# Mutating a nanobody against a cyclic nucleotide-binding domain

The target is a cyclic nucleotide-binding domain-containing protein from Thermotogota.

Target sequence, possibly a single domain of the protein: MAPAGSDHKRCEDGEILFFQGEPDNRLYRLEGGTILLYIMFQKPKIISIVKESRFFGFAPICTGYHLYNAEVVGAARVEIFEYDPQEHAFQDTYYAGIFHDLKQFCREKLWGKPETEETEMWRLVSDLKAFKESFLVRFFPFQTVISTLKTWVSEGKLQQDQSKGSYRLVEER

Starting nanobody, numbered sequentially along its chain: EVQLVESGGGVVQPGGSLRLSCVASRIISSSSSMAWYRQTPGNQRDWLATIRKRDIRYYADSVKGRFTVSRDNAKNTVYLQMNSLRPEDTALYYCRDRSGNYWGQGTLVTVSS

This is the structural model for those sequences.
Amino acid sequence: MAPAGSDHKRCEDGEILFFQGEPDNRLYRLEGGTILLYIMFQKPKIISIVKESRFFGFAPICTGYHLYNAEVVGAARVEIFEYDPQEHAFQDTYYAGIFHDLKQFCREKLWGKPETEETEMWRLVSDLKAFKESFLVRFFPFQTVISTLKTWVSEGKLQQDQSKGSYRLVEER
Amino acid sequence: EVQLVESGGGVVQPGGSLRLSCVASRIISSSSSMAWYRQTPGNQRDWLATIRKRDIRYYADSVKGRFTVSRDNAKNTVYLQMNSLRPEDTALYYCRDRSGNYWGQGTLVTVSS
């Protein structure tokens, strides 16, 4: 499962590497930083967060187009592999890659009880470590964000940074 | 380091046509994957059309059959021919060099009677 050719790219906060529905013949590997995978319905829904070095963006190999958006959070370095769809053999391992990308979404639909907004929000902020309130309100209702963040700060789980609306996870070390 | 400049936007009646152009400031690399997107206020940009090497073309379902992407490599220009325009096509239209991840500033298309 190694596409031919590669290129290395530094990416800035908020840069969208690929859009939902967009055709592509490239596969991506995170070398450092954070990528948010999400889909747009009426509201954006988080699919997964890529924080470790791994491949992502597998869907076009199977479907010809991306099933979700990929957005850089903070900064990222990525390696980009271009393949020829006419020459690239279809393999079952690409389905595993798609499933890995959709892991969190599939947990909600396939593995068990739906998560509450608070639980989803905690997972997101735990992965990010540092974030802005304005980022969270893209994915969660405003009142839920405000009340939950206030509670987590009062419980000592978060601390507010010097910048207004910026927060950081409190680490016990 | 590549600058992209869109042009050709304007006001047109429903059913009308417009041709957008995207001119690059330098020769676009051999990757040559160029795409068009549009955006309405408060919404994320939507992908519309892509043209790849060997002029392989792709279209979003919403514009398939009405829009045609093309390019003239000698002029470093990519075009979007838009036919049978509808009011919902009103948006700011952007071109993008997907290989270098460069964006243009956009050109406004308004479809109204």
């Amino acid at each position: 499962m190694a596409p031919a050719g590669s290129d290395h790219k530094r990416c800035e906060d908020g840069e969208i590497l690929f859009f939902q529905g967009e055709p592509d013949n490239r596969l991506y590997r995170l070398e450092g930083g954070t990528i948010l995978l999400y889909i747009m319905f009426q509201k954006p829904k988080i699919i997964s967060i890529v924080k470790e070095s791994r491949f992502f963006g597998f869907a076009p190999i199977c479907t010809g187009y991306h099933l979700y958006n990929a957005e850089v959070v903070g900064a990222a370095r990525v390696e980009i592999f271009e393949y020829d769809p006419q020459e690239h053999a279809f393999q079952d391992t690409y389905y595993a890659g798609i499933f890995h990308d959709l892991k969190q979404f599939c947990r909600e639909k396939l593995w068990g009880k739906p998560e509450t907004e608070e639980t989803e929000m905690w997972r997101l902020v735990s992965d990010l470590k540092a974030f802005k309130e304005s980022f969270l309100v893209r994915f969660f209702p405003f009142q839920t964000v405000i009340s939950t963040l206030k509670t987590w700060v009062s419980e000592g789980k978060l601390q507010q940074d010097q910048s207004k609306g910026s927060y950081r996870l409190v680490e016990e070390r | 380091e590549v600058q992209l400049v869109e042009s050709g936007g304007g006001v047109v009646q429903p059913g009308g046509s417009l041709r957008l152009s995207c001119v690059a400031s330098r020769i676009i690399s051999s990757s040559s994957s160029m795409a068009w997107y549009r955006q309405t206020p408060g919404n994320q940009r939507d992908w519309l059309a892509t043209i790849r090497k060997r002029d392989i073309r792709y279209y979003a379902d919403s514009v398939k059959g009405r829009f045609t992407v093309s390019r003239d490599n000698a002029k470093n220009t990519v075009y979007l021919q838009m036919n049978s325009l509808r009011p919902e096509d009103t948006a700011l239209y952007y071109c993008r060099d997907r290989s270098g991840n460069y964006w243009g500033q956009g050109t406004l298309v308004t479809v109204s009677s």

All structures and binding changes here are computed predictions, not laboratory measurements.

## Design 1

The mutation is Y to N at position 58, in the nanobody's CDR2. The starting design has no reliable placement on the target, so what Y58 touches is unknown.

Predicted binding is roughly preserved, and the start remains the best design so far. The variant's placement is also uncertain, so this says little about whether the ring matters.

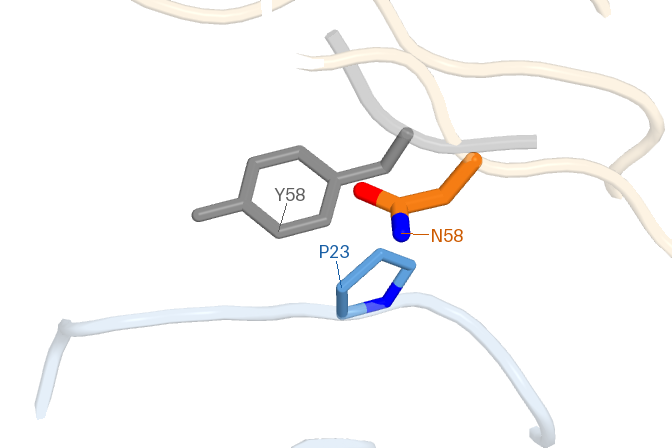
Y to N at position 58 near target P23, with the old side chain in gray, the new one in orange and the target in blue. Throughout, dashed lines are the polar contacts of just the one model drawn; the text goes by what most predictions agree on, which may be fewer bonds.

## Design 2

In CDR3, the mutation is R to Y at position 98, whose partners are likewise unknown.

Computed affinity falls below that of the start. Y98 has no dependable contacts to examine, but losing arginine's positive charge or flexible reach may be the cost.

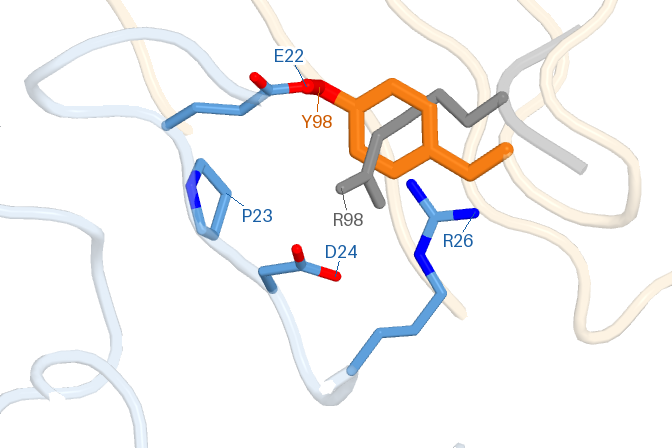
R to Y at position 98, with target E22, P23, D24 and R26.

## Design 3

Two mutations come together: R to S at position 52 in CDR2, and R to K at position 96 in CDR3. Neither arginine has an established partner.

This nanobody is expected to bind more weakly than the start. Its position remains unresolved, and the loss cannot be assigned to either mutation alone.

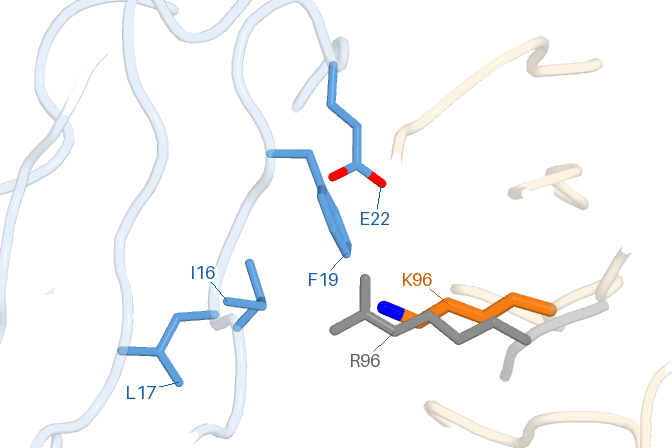
R to K at position 96, with target I16, L17, F19 and E22.

## Design 4

The mutation is K to R at position 53, a CDR2 site with no known contacts.

Modelled binding is about unchanged, and the mutation is not kept. There is still no trustworthy pose, though a neutral result is plausible for a swap between long, positive side chains.

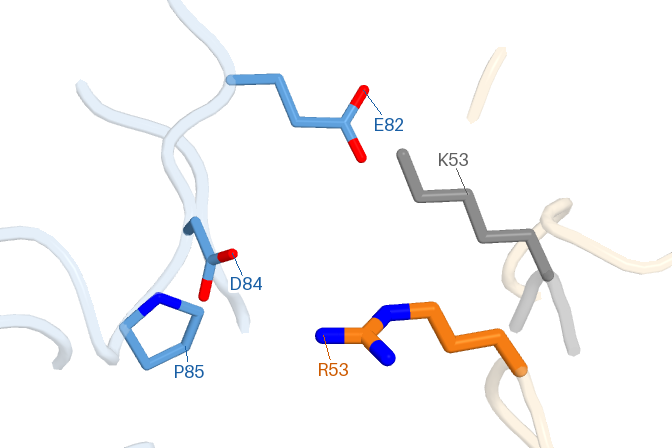
K to R at position 53, with target E82, D84 and P85.

## Design 5

R to Y at position 98 returns, now with N to F at position 101, also in CDR3. Neither original residue can be placed against the target.

Predicted affinity is lower than the start's, and the pose stays uncertain. Y98 was already unfavorable alone, so we learn only that F101 does not rescue it.

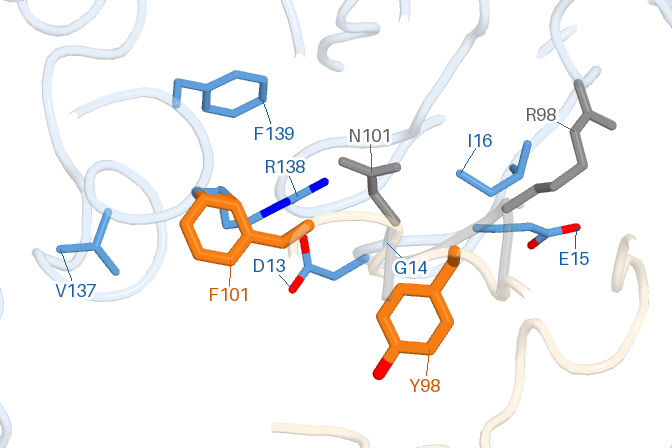
R to Y at position 98 and N to F at position 101, with the old binder laid onto the new pose near target E15, I16 and R138.

## Design 6

This design combines R to H at position 96 with R to K at position 98, again without known contacts for either arginine.

The nanobody is predicted to bind more weakly, with no convincing placement. Lysine keeps the charge but lacks arginine's broad hydrogen-bonding head, while histidine is shorter and mostly neutral. Either change could be responsible.

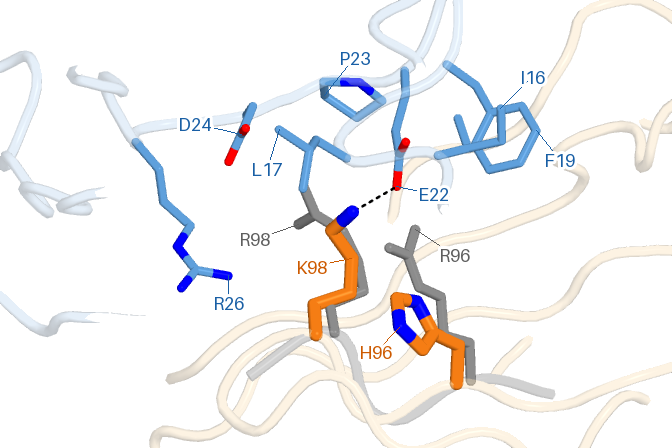
R to H at position 96 and R to K at position 98, with target L17, E22, D24 and R26.

## Design 7

The mutation is R to D at position 96, reversing the charge at a site whose partners remain undefined.

Computed binding is impaired relative to the start. No reliable contacts explain this, but with the mutation made alone, the loss can be tied to position 96.

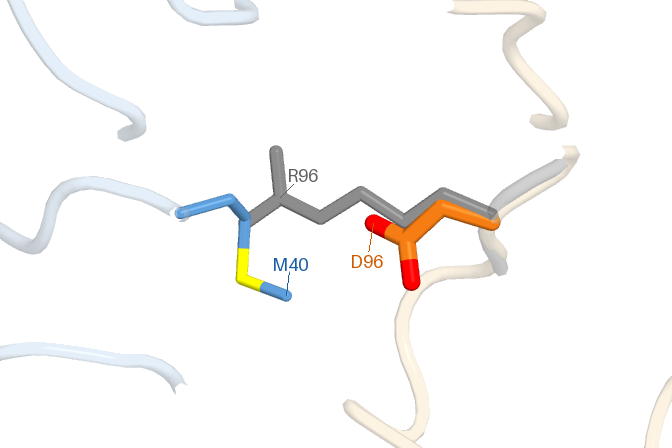
R to D at position 96, with the old binder laid onto the new pose near target M40.

## Design 8

The mutation is K to Y at position 53, where the lysine has no assigned partner.

Expected affinity drops below the start's. The pose is too uncertain to show why. Since arginine was tolerated here, the site may prefer a flexible, positive side chain.

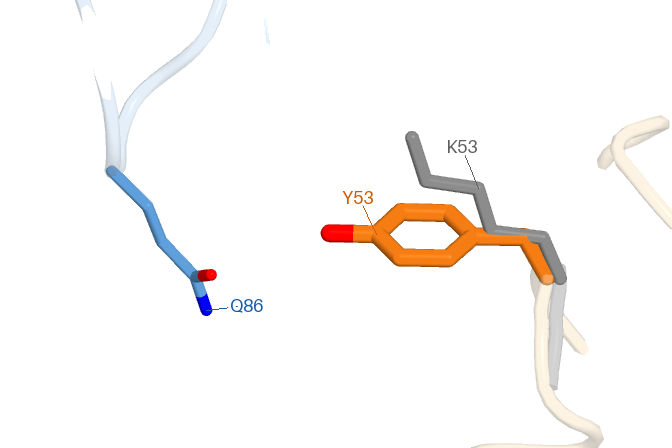
K to Y at position 53, with the old binder laid onto the new pose near target Q86.

## Design 9

G to A at position 100 adds a methyl group to CDR3. The glycine's relation to the target is unknown.

The nanobody is modelled to bind about as strongly as before, and the mutation is set aside. A100 makes no consistent contact with the target, which may be why it matters little.

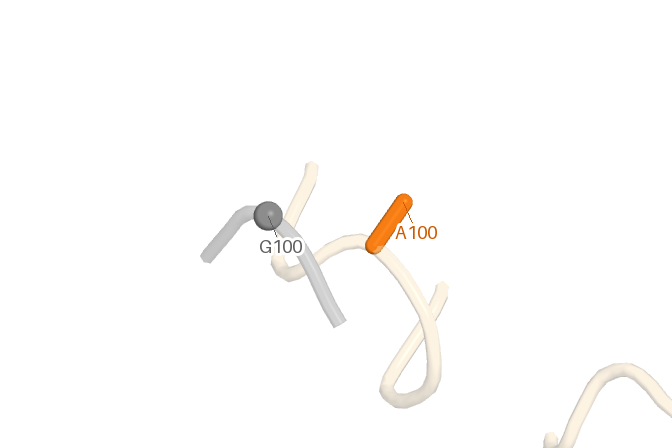
G to A at position 100, with no target residue close enough to draw.

## Design 10

The mutation is R to W at position 96. The reference is still the start, with its unplaced arginine.

Predicted binding is impaired, and W96 has no credible contacts. Every design replacing R96 has now lost ground, suggesting a preference for arginine itself, although the K and H variants carried second mutations.

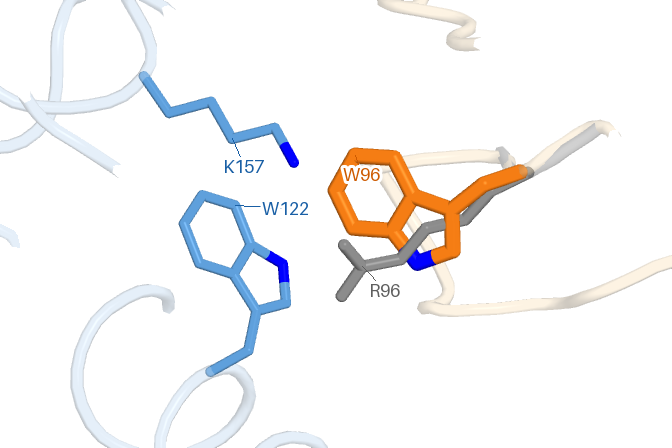
R to W at position 96, with the old binder laid onto the new pose near target W122 and K157.

## Design 11

N to D at position 101 turns an amide with no known partner into a similarly sized acid.

Computed affinity rises above the start's, making this the best design so far, and D101 is carried forward. The complex now has a credible pose, in which D101 rests against target K9, on a strand, and forms a salt bridge with it. Neutral asparagine cannot make that charge pair, which probably helps anchor CDR3.

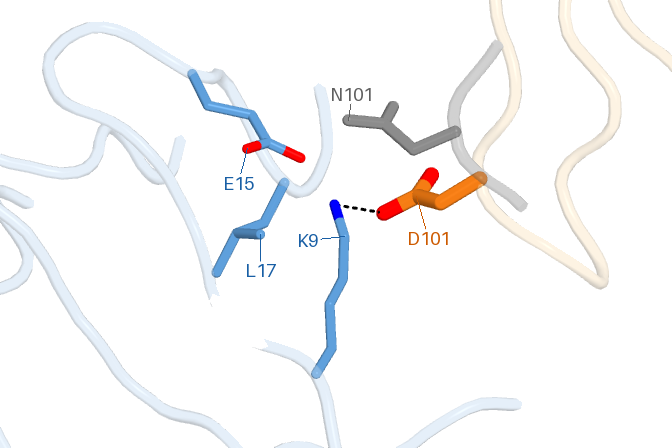
N to D at position 101, with target K9, E15 and L17.

## Design 12

The mutation is Y to W at position 58. In the best design so far, Y58 lies against P23 in a target loop.

The nanobody is expected to bind far more weakly, and its placement becomes unreliable. Aromatic rings often pair well with proline, but tryptophan's larger double ring may not fit here.

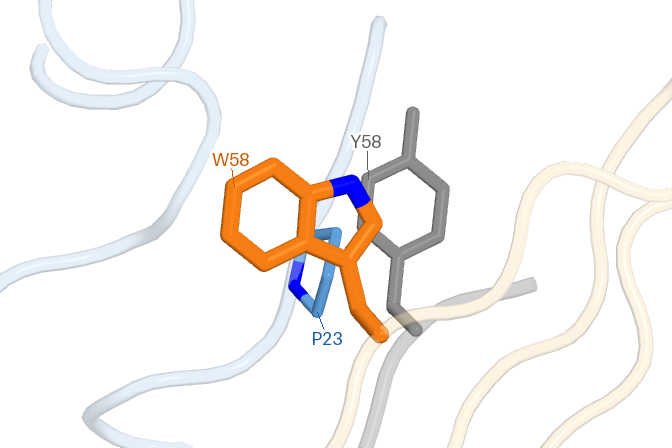
Y to W at position 58, with target P23.

## Design 13

The mutation is T to I at position 50, another CDR2 residue touching target P23.

Modelled binding is impaired, so T50 stays. I50 still touches P23, and the contacts alone do not explain the loss. The extra bulk or the missing hydroxyl could be responsible.

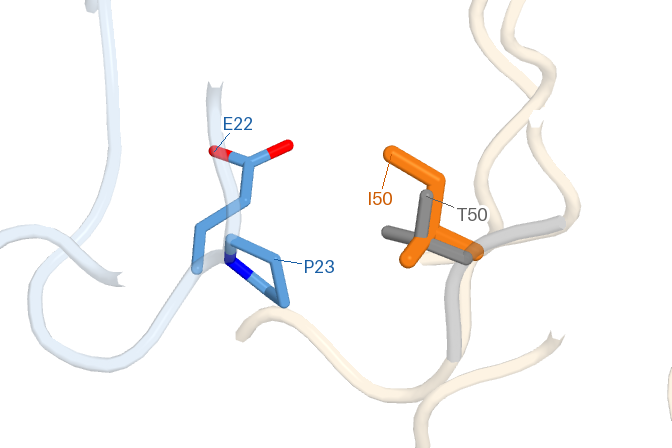
T to I at position 50, with target E22 and P23.

## Design 14

Y to R at position 58 is paired with R to H at position 98. Y58 contacts target P23. R98 lies against target E22, forms salt bridges with E22 and D24, and makes a backbone hydrogen bond with target R26, despite their like charges.

Predicted affinity falls far below that of the best design so far, and no dependable pose remains. Histidine is poorly suited to replace those salt bridges, while R58 removes a ring from beside the proline. Both could hurt, and their effects cannot be separated.

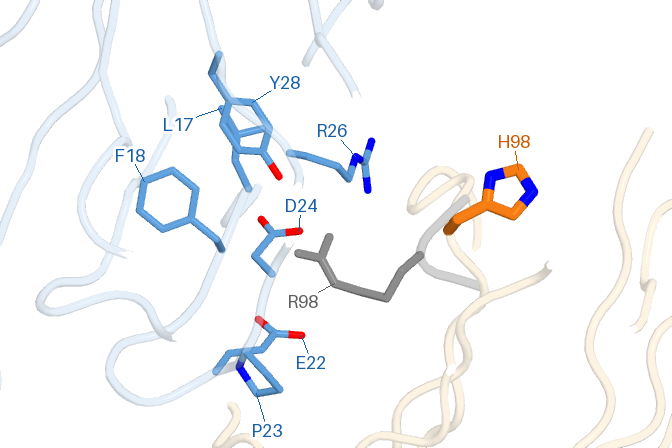
R to H at position 98, with the variant laid onto the earlier design's pose near target E22, D24, R26 and Y28.

## Design 15

Both mutations are in CDR2: I to K at position 56 and Y to F at position 58. I56 has no lasting target contact, while Y58 touches target P23.

This nanobody is computed to bind more strongly and becomes the best design so far, keeping both mutations alongside D101. F58 retains the P23 contact, and K56 finds no regular partner. Dropping the hydroxyl may suit the nonpolar proline, or lysine may suit a position away from the interface. The contacts do not tell us which matters.

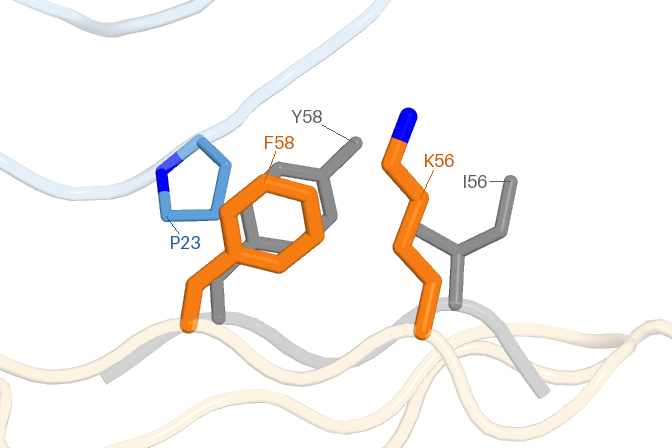
I to K at position 56 and Y to F at position 58, with target P23.

## Design 16

The mutation is D to S at position 101. In the best design so far, D101 forms salt bridges with target K9 and R26.

Predicted binding is severely impaired, and the nanobody loses its defined placement, so D101 stays. Serine, like the original asparagine, is polar but neutral. Together they suggest that this basic patch needs a negative charge.

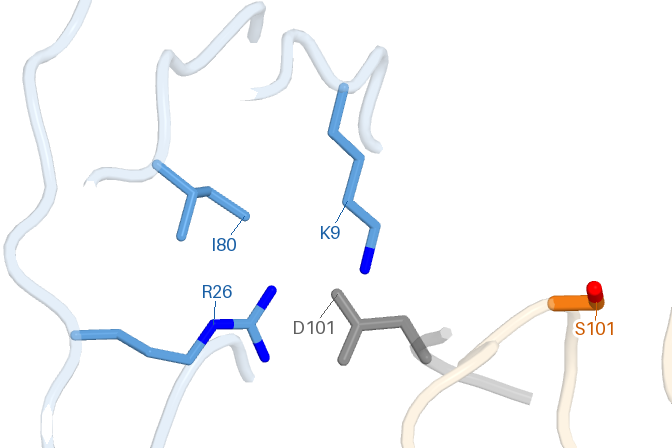
D to S at position 101, with the variant laid onto the earlier design's pose near target K9, R26 and I80.

## Design 17

The mutation is R to F at position 52, where the arginine touches target P23.

Expected affinity exceeds that of the best design so far, and F52 is kept. Its ring lies along target P23, D24 and N25. Elsewhere, nanobody R54 gains a salt bridge with target D84, while nanobody W47 loses contact with target F19 and nanobody R98 no longer presses against target E22. The flat ring probably covers the loop better, and a small shift in pose may also contribute.

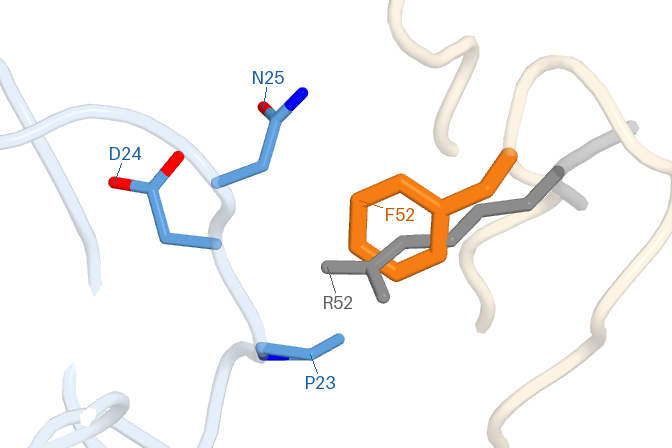
R to F at position 52, with target P23, D24 and N25.

## What the target asks of a binder

Design 17 is the best overall, carrying F52, K56, F58 and D101. It is predicted to bind far better than the start, although its modelled interface is only moderately certain.

Final sequence: EVQLVESGGGVVQPGGSLRLSCVASRIISSSSSMAWYRQTPGNQRDWLATIFKRDKRFYADSVKGRFTVSRDNAKNTVYLQMNSLRPEDTALYYCRDRSGDYWGQGTLVTVSS

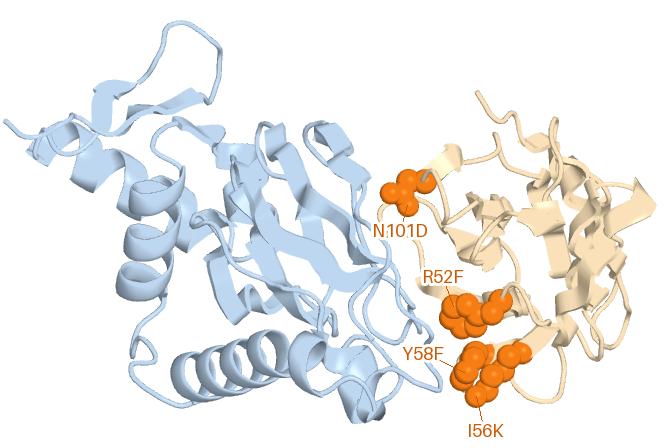
The final complex, with the target in pale blue, the nanobody in pale orange and side chains that differ from the start as orange spheres.

In CDR3, the predictions favor a precise arrangement of charges. Position 101 needs an acid to meet target K9 and R26, even with the target's acidic E15 nearby. R98 forms salt bridges with target E22 and D24 and hydrogen bonds to target Y28 and the backbone of L17. R96 hydrogen bonds to the backbone of target I16 and L17, which may explain the preference for its long reach and multiple donors.

In CDR2, they favor close packing around target P23, with phenylalanine at 52, a single aromatic ring at 58 and the small threonine at 50. Nanobody R54 adds a charge pair with target D84.

The framework also contributes, although it was never mutated. Nanobody Y37, R45 and W103 gather around target F19, with Y37 also hydrogen bonding to target E22. Nanobody W47 covers target G21 through P23, and nanobody Q44 meets target I16 and Y38.

The predictions argue against neutralizing position 101, replacing the arginines at 96 and 98, putting tyrosine at 53, or adding bulk beside the target's proline with isoleucine at 50 or tryptophan at 58.